Student: The target is a sugar phosphate isomerase/epimerase family protein from Brevibacillus borstelensis, possibly just one domain of it.

Target sequence: MSAKASYAISTYALFDQPLREAIQRLADGGWTSIEIMCEAGHRELLEWSAGELNDLRALGSEKGIVWSIHAPIDGCNPAAAGGLREQTSDAMKRCLEVAAFLDCTHVVMHAGEVEDRLDGAERERGVERVAQFIEPLLPHIGSSRTRLLLENVPPYPKVLGWTVSDLIAICKQVASPSVGIVYDIGHAL

Starting 63-residue minibinder: MSLLEKVIEIIEKVKKEAKEQGVDVKFILNDGKETDELAKDLAKAMKKTLIIFKIDFKEIEER

Predicted complex (target, then binder):
């Protein structure tokens, strides 16, 4: 079989619909790699009961769907020195718990924010804080196949992780085979 | 330089940088609803590199 591009679709494509309905429509449309964007109305995934999650597992089994999760961005900052740190950690632990339940291939996260993306000292402190943020999350991956992947983001003024070198630095400090990078080519163009 | 050539150059540079540091990298091309010629050309040109073509625009129901 010739190599073919792997195709996934994000629930962002149907973001104005309730999450369950959005997923059902994508599954009925023949999509077999579905990313759940845990933001706005679709953030409800993180509050679903085991029964609701089991419905997704059953749908995936029936239609051969591979799941992944994009962690929340709003109200989250893995690079935070305080403030949002505990809230972000709680959201990420829940993302990993749900991911393990659904046998997700990966959870995507952004590195978060620093005060000035161009300030080297700010970037170094941010890299260290994100690595320290990730380390206690690793037990929540456990023995599942799920990978935690850091995504590069567009170079907004306060963003961390607009360069792959910073993401590499985070991954090296964490030093875990469960943590890697997903490089969004469109963000680099 | 064509868009395809730019994308291949980006991927190869990132792959090299990550490999030198022992860091695993996967690639996403975050495109619209339709698969375009870039996705097909890239898949053909880079058979050994896993690239996830992700659709995340709200235009899917309008097409």
């Amino acid at each position: 079989m010739s190599a073919k591009a792997s195709y996934a679709i994000s629930t962002y494509a149907l973001f104005d619909q309730p999450l369950r309905e959005a997923i059902q429509r994508l599954a009925d449309g023949g999509w077999t790699s579905i990313e759940i964007m845990c933001e706005a109305g679709h953030r409800e995934l993180l509050e679903w009961s085991a029964g609701e999650l089991n419905d997704l597992r059953a749908l995936g089994s029936e239609k051969g769907i591979v799941w992944s999760i994009h962690a929340p961005i709003d109200g989250c900052n893995p690079a935070a020195a305080g403030g949002l740190r505990e809230q972000t950690s709680d959201a990420m632990k829940r993302c990993l718990e749900v991911a393990a339940f659904l046998d997700c291939t990966h959870v995507v996260m952004h590195a978060g924010e620093v005060e000035d993306r161009l300030d080297g000292a700010e970037r170094e402190r941010g890299v260290e804080r994100v690595a320290q943020f990730i380390e206690p999350l690793l037990p929540h991956i456990g023995s599942s196949r799920t990978r935690l992947l850091l995504e590069n983001v567009p170079p907004y003024p306060k963003v961390l992780g607009w360069t792959v070198s910073d993401l590499i630095a985070i991954c090296k400090q964490v030093a875990s085979p469960s943590v890697g990078i997903v490089y969004d080519i469109g963000h680099a163009l | 330089m064509s868009l395809l050539e730019k994308v291949i150059e980006i991927i190869e540079k990132v792959k090299k940088e990550a490999k030198e540091q022992g860091v695993d990298v996967k690639f996403i091309l975050n495109d619209g609803k339709e698969t375009d010629e870039l996705a097909k050309d890239l898949a053909k040109a880079m058979k050994k590199t896993l690239i996830i073509f992700k659709i995340d625009f709200k235009e899917i129901e309008e097409r």

Where is the site?

Tutor: It centres on the target's strand from Ile181 to Asp184, which pairs with the binder's first strand. The binder's first helix lies against target residues including Ile168, Tyr183, Ile185 and Leu189. All structures and binding effects here are computational predictions, with no experimental measurements behind them. Each mutant is compared with the template, the best design so far.

Student: What does T35L+K54L do?

Tutor: The predicted effect is negative, and no reliable pose emerges. In the template, Thr35 has no steady target contact and Lys54 only grazes the target's Ala8 and Ser10, so the contacts don't explain it.

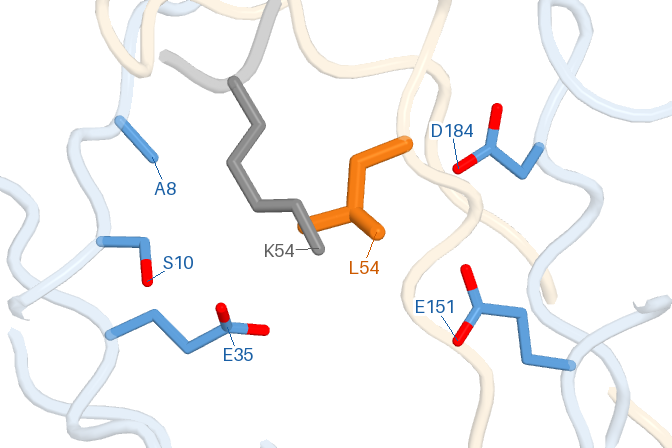
K54L on the template's pose near target Ala8, Ser10 and Glu35, with the old side chain gray, the new one orange and target residues blue. Each close-up shows one of several predicted models, with close polar atoms joined by dashes; the text counts only contacts that most of the models share.

Student: And V14I+F27Y?

Tutor: It is predicted to bind much more weakly, with no dependable pose. The binder's Val14 rests on target Val164 and Tyr183, and its Phe27 on Tyr183 and Ile185. An extra methyl or hydroxyl may fit this hydrophobic patch poorly.

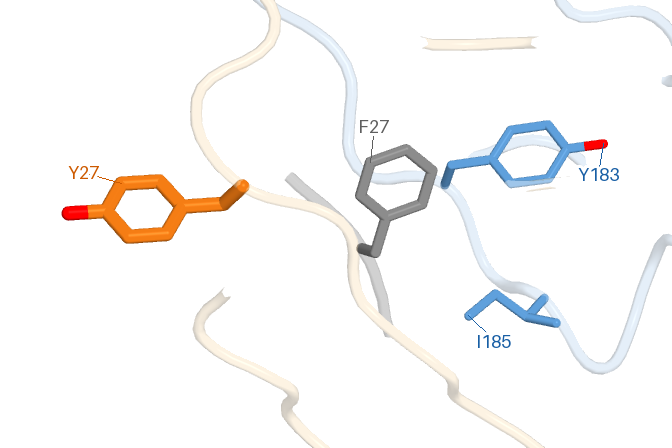
F27Y on the template's pose, beside target Tyr183 and Ile185.

Student: How about A39F+I55L?

Tutor: Weaker binding is predicted. Binder position 39 trades a faint touch on target Ala5 for one on Tyr7, while 55 still just brushes Ser10. The binder's Val23 even gains target Ile168, so the cause is unclear.

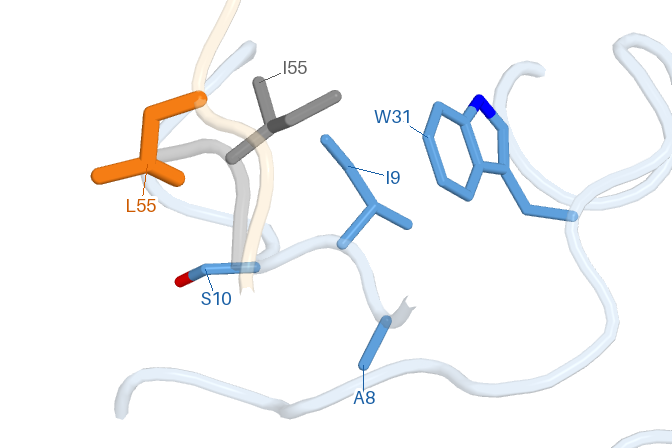
I55L near target Ala8, Ile9, Ser10 and Trp31.

Student: What happens with D24Q+F27W?

Tutor: The predicted effect is strongly negative, and the pose is uncertain. Neutral glutamine cannot keep the salt bridge from binder Asp24 to target Arg147, and tryptophan may be too bulky for Phe27's place. Either could be responsible.

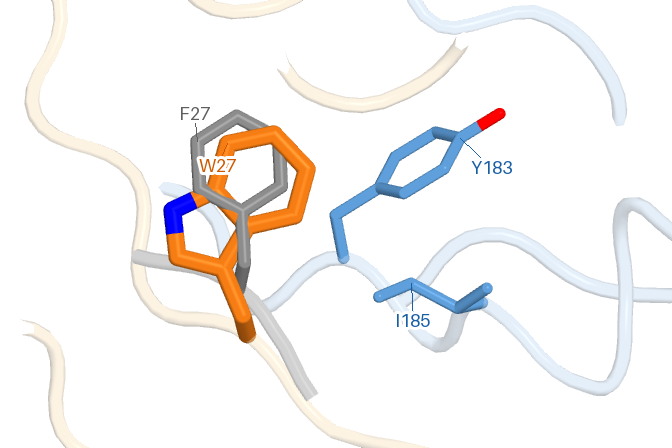
F27W beside target Tyr183 and Ile185.

Student: And D56L+I60L?

Tutor: This mutant is predicted to bind more weakly. Binder Ile60 packs against target Ile9 and Leu14, whereas Leu60 only skims Ala3. Position 56 goes from no steady contact to grazing target Ala8. The pose shifts, and binder Val7 loses target Leu189.

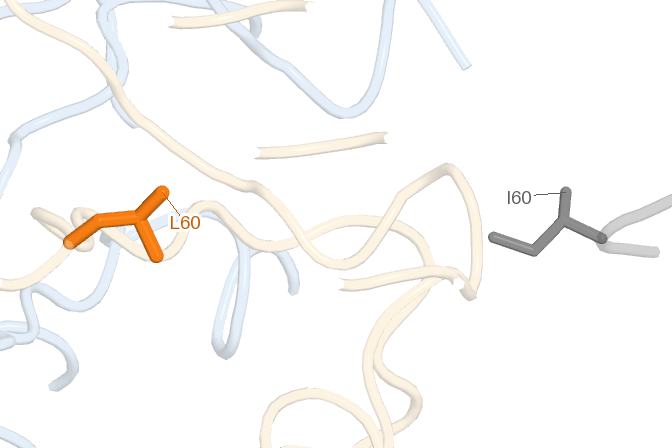
I60L with the old binder laid onto the new pose, and no target residue close enough to draw.

Student: What about L3V+L29Q?

Tutor: Much weaker binding is predicted, without a trustworthy pose. The binder's Leu3 covers target Leu189, and its Leu29 covers Ile185. Shortening one and making the other polar plausibly weakens that hydrophobic cluster.

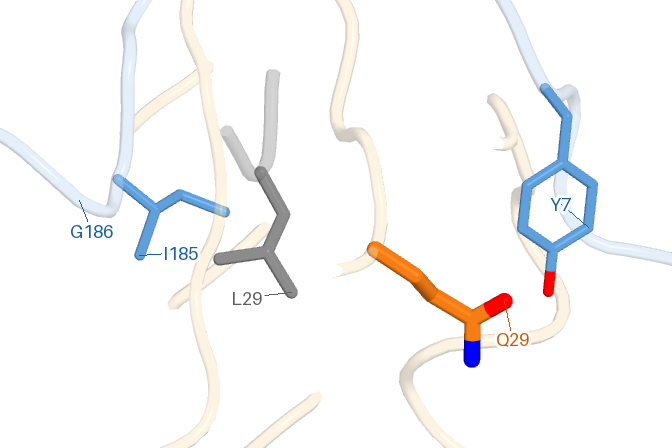
L29Q on the template's pose, near target Tyr7, Ile185 and Gly186.

Student: How does I10V+L29Y fare?

Tutor: Its predicted effect is large and negative, again with no settled pose. Valine offers less surface than binder Ile10 for target Tyr183 and Ala188, and a tyrosine ring may not fit where Leu29 meets target Ile185.

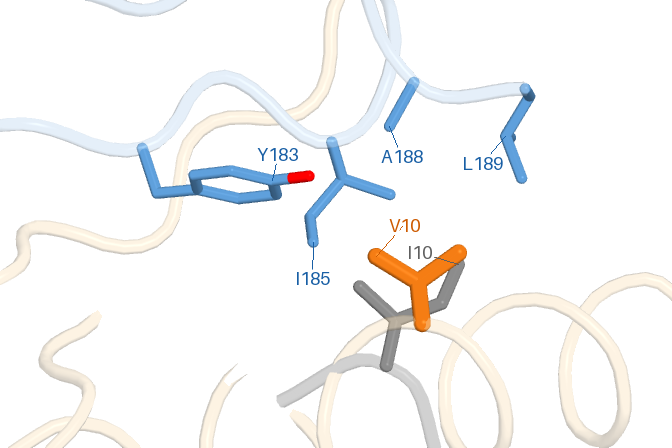
I10V among target Tyr183, Ile185, Ala188 and Leu189.

Student: And Q21N+K26L?

Tutor: It is predicted to bind more tightly and becomes the template. Like the glutamine, binder Asn21 packs against target Ile168 and Lys172 and hydrogen-bonds to the latter. Binder Leu26 keeps the lysine's backbone bonds to target Ile181 and Tyr183, and adds packing on Leu149 and Val182. That hydrophobic contact is the likelier cause, though neither mutation is tested alone.

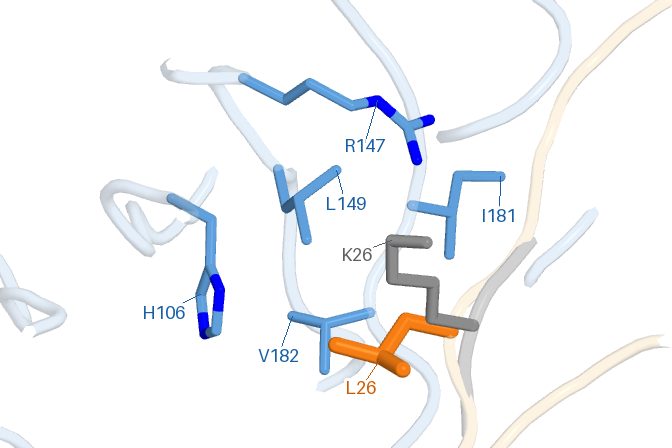
K26L among target His106, Arg147, Leu149, Ile181 and Val182.

Student: What does F27L+I28L give?

Tutor: A negative predicted effect. Binder Leu28 keeps the isoleucine's backbone bonds and its packing on target Val182 and Asp184. Leu27, however, retains target Tyr183 but loses Ile185, suggesting the ring is needed to span both. Binder Val7 and Val25 also lose contacts.

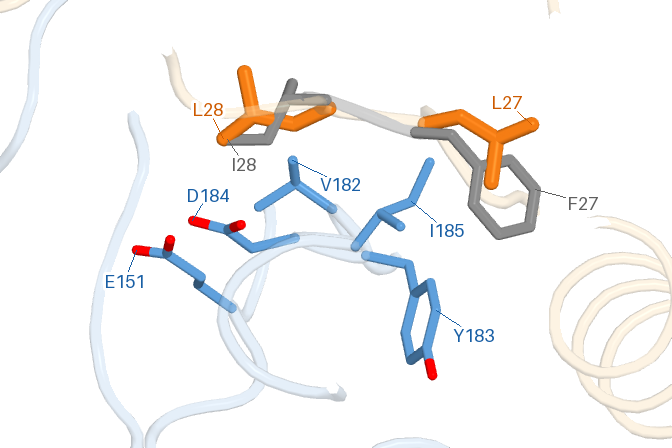
F27L and I28L with target Glu151 and Val182 through Ile185.

Student: And L29H+I51F?

Tutor: It is predicted to bind more weakly. Binder His29 merely brushes target Asp184, Ile185 and Gly186, perhaps being too polar to replace leucine's packing. Position 51 loses its faint touch on target Ser6. The pose moves, and binder Phe27 leaves target Ile185.

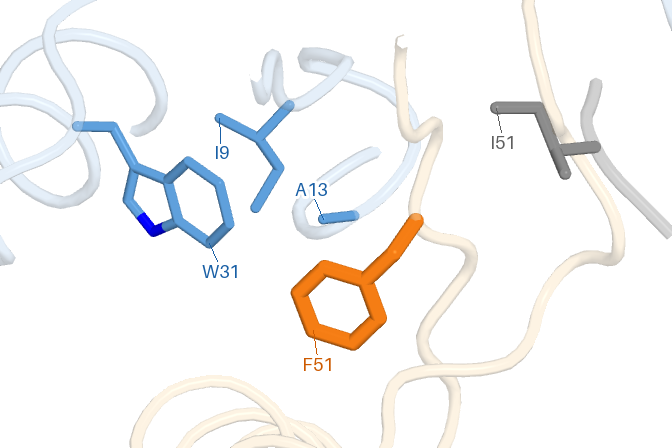
I51F with the old binder laid onto the new pose, near target Ile9, Ala13 and Trp31.

Student: How about G32V+K54Y?

Tutor: The predicted effect is strongly positive, so this becomes the template. Where binder Lys54 hardly reaches target Ala8, Tyr54 packs against Ala8, Ile9 and Glu35. Val32 adds only a light touch on target Tyr7. Binder Phe53, Ile55 and Leu26 gain target Ala5, Tyr7 and His106 respectively, although Val14 and Phe57 each lose a contact.

The broad ring may seat the binder's second strand in a way the earlier leucine could not, but Val32 may contribute too.

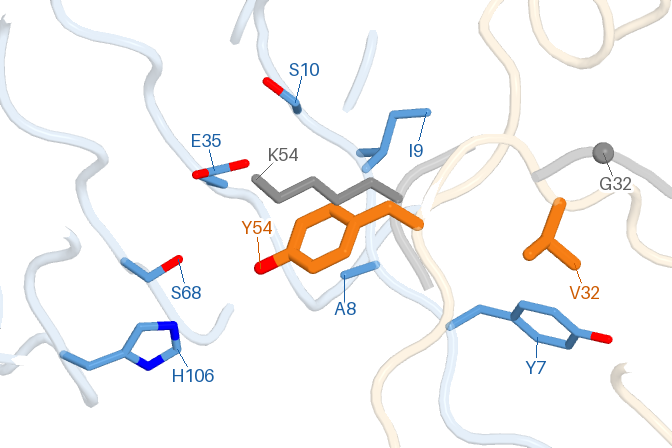
K54Y and G32V near target Tyr7, Ala8, Ile9, Ser10 and Glu35.

Student: What happens with I55P+R63L?

Tutor: Binding is predicted to be weaker. Proline has no backbone NH, and binder position 55 loses its hydrogen bond to target Ala8 and its packing on Tyr7, keeping Ile9 and Trp31. Leu63 gives up the arginine's bond to the backbone of target Gly29 and most of its contact with Trp31.

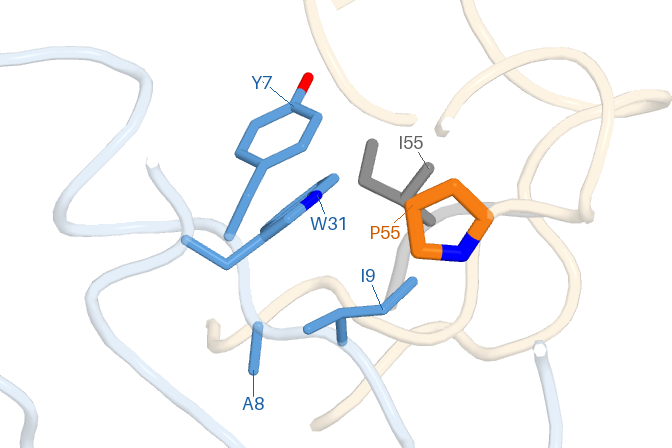
I55P beside target Tyr7, Ala8, Ile9 and Trp31.

Student: And V25I+T35A?

Tutor: It is predicted to bind far more weakly. Binder Ile25 keeps target Ile181 and adds Tyr183, while position 35 has no steady contact either way. Elsewhere, binder Leu26, Ile55 and Arg63 lose target His106, Ile9 and Trp31 respectively. The local contacts don't account for so large a drop.

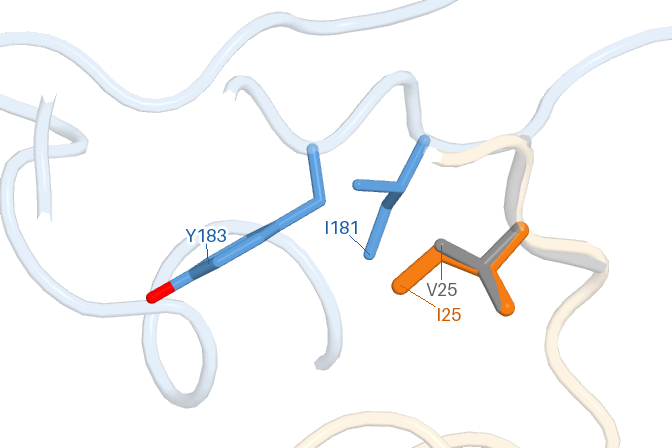
V25I beside target Ile181 and Tyr183.

Student: What about I8V+I55P?

Tutor: The predicted effect is strongly negative. Binder position 8 makes no steady contact before or after. Pro55 loses the isoleucine's packing and backbone bond, only skimming target Ala13, and binder Phe53 loses its backbone bond to target Ser6. Both Pro55 mutants point to disrupted strand pairing.

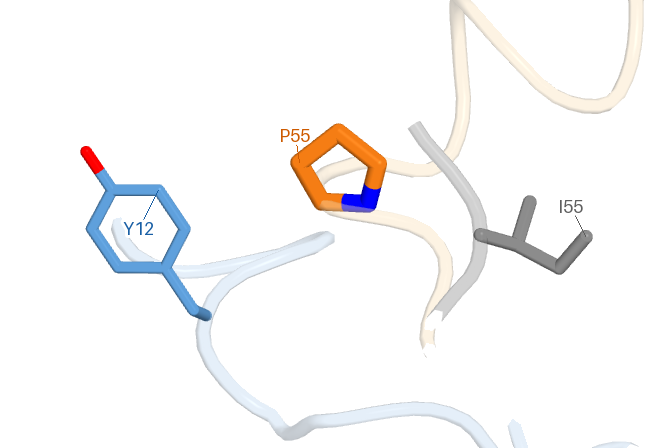
I55P with the old binder laid onto the new pose, near target Tyr12.

Student: How does F27H+A43V do?

Tutor: Much weaker binding is predicted. Binder His27 still meets target Tyr183 and Ile185, but its polar ring probably suits them less well. Val43 loses the alanine's contact with target Ala5, and binder Ile55 loses its bond to target Ala8 and its packing on Ile9.

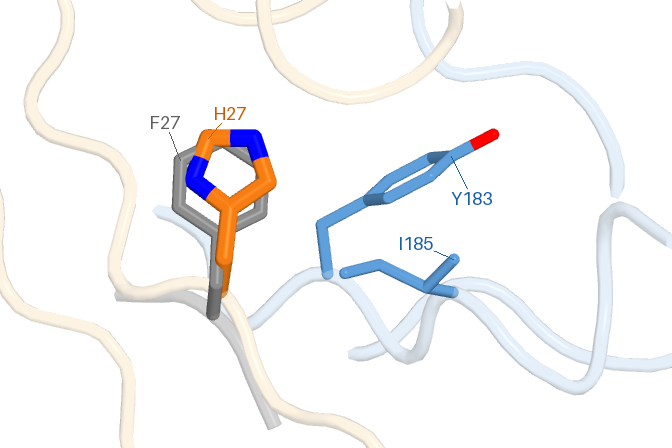
F27H beside target Tyr183 and Ile185.

Student: And V7N+D24N?

Tutor: The predicted effect is large and negative. Binder Val7 packs against target Ile185 and Leu189, while polar Asn7 only grazes Ile185. Asn24 keeps the backbone bond to target Ile181 but loses the salt bridge to Arg147. The pose shifts, and binder Leu3 and Ile10 lose contacts too.

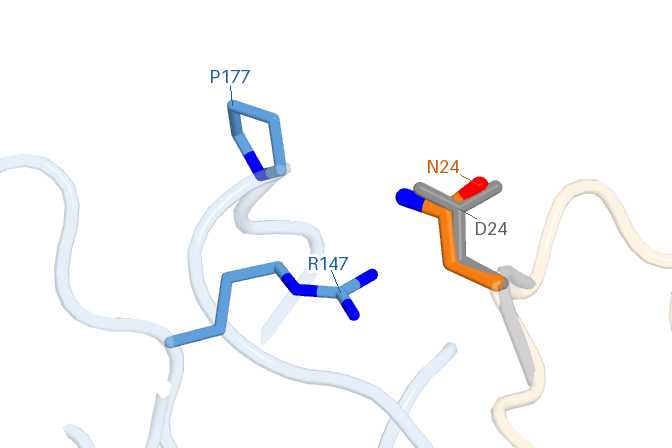
D24N near target Arg147 and Pro177.

Student: What does V14Q+L26P do?

Tutor: It is predicted to bind far more weakly, with no credible pose. Glutamine puts a polar group where binder Val14 meets target Tyr183. Proline probably disturbs binder Leu26's backbone pairing with target Ile181 and Tyr183, as well as its packing on His106, Leu149 and Val182.

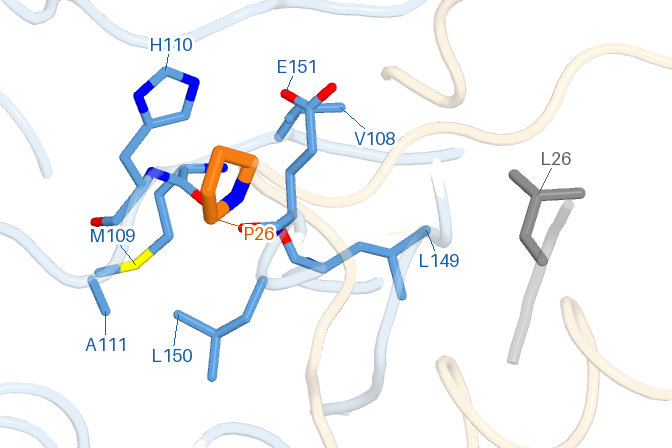
L26P on the template's pose, near target Val108, His110, Leu149 and Glu151.

Student: Which design is best overall?

Tutor: The one carrying Q21N+K26L+G32V+K54Y. It is predicted to bind much more tightly than the start, with a confidently modelled interface.

Final sequence: MSLLEKVIEIIEKVKKEAKENGVDVLFILNDVKETDELAKDLAKAMKKTLIIFYIDFKEIEER

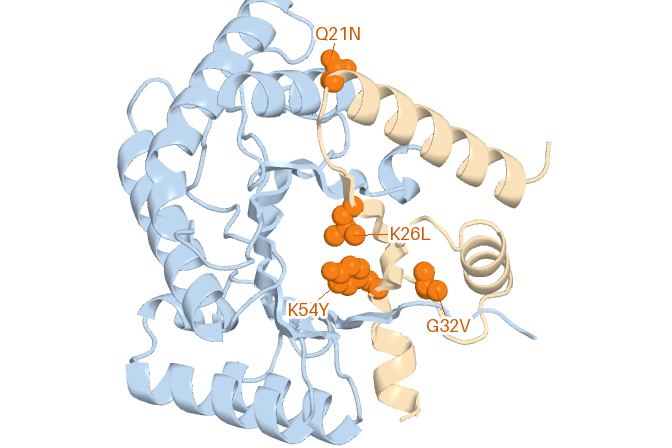
The final complex, with the target pale blue, the binder pale orange and side chains that differ from the start as orange spheres.

Student: So what does this target want from a binder?

Tutor: The predictions favor backbone pairing along two stretches: binder residues 24, 26 and 28 with target Ile181, Tyr183 and Ile185, and binder residues 53 and 55 with target Ser6 and Ala8.

For side chains, they favor leucine at binder position 26 against target Leu149 and Val182, tyrosine at 54 against Ala8, Ile9 and Glu35, and aspartate at 24 facing Arg147. Binder Phe27, with aliphatic residues at 3, 7, 10, 14 and 29, covers the target's hydrophobic patch of Tyr183, Ile185, Ala188 and Leu189. Binder Ile55 and Ile60 cover target Ile9 and Trp31.

They disfavor proline in either strand, polar groups on that patch, losing the charge at 24 and replacing Phe27. Since every mutant pairs two mutations, these preferences for single positions remain inferences.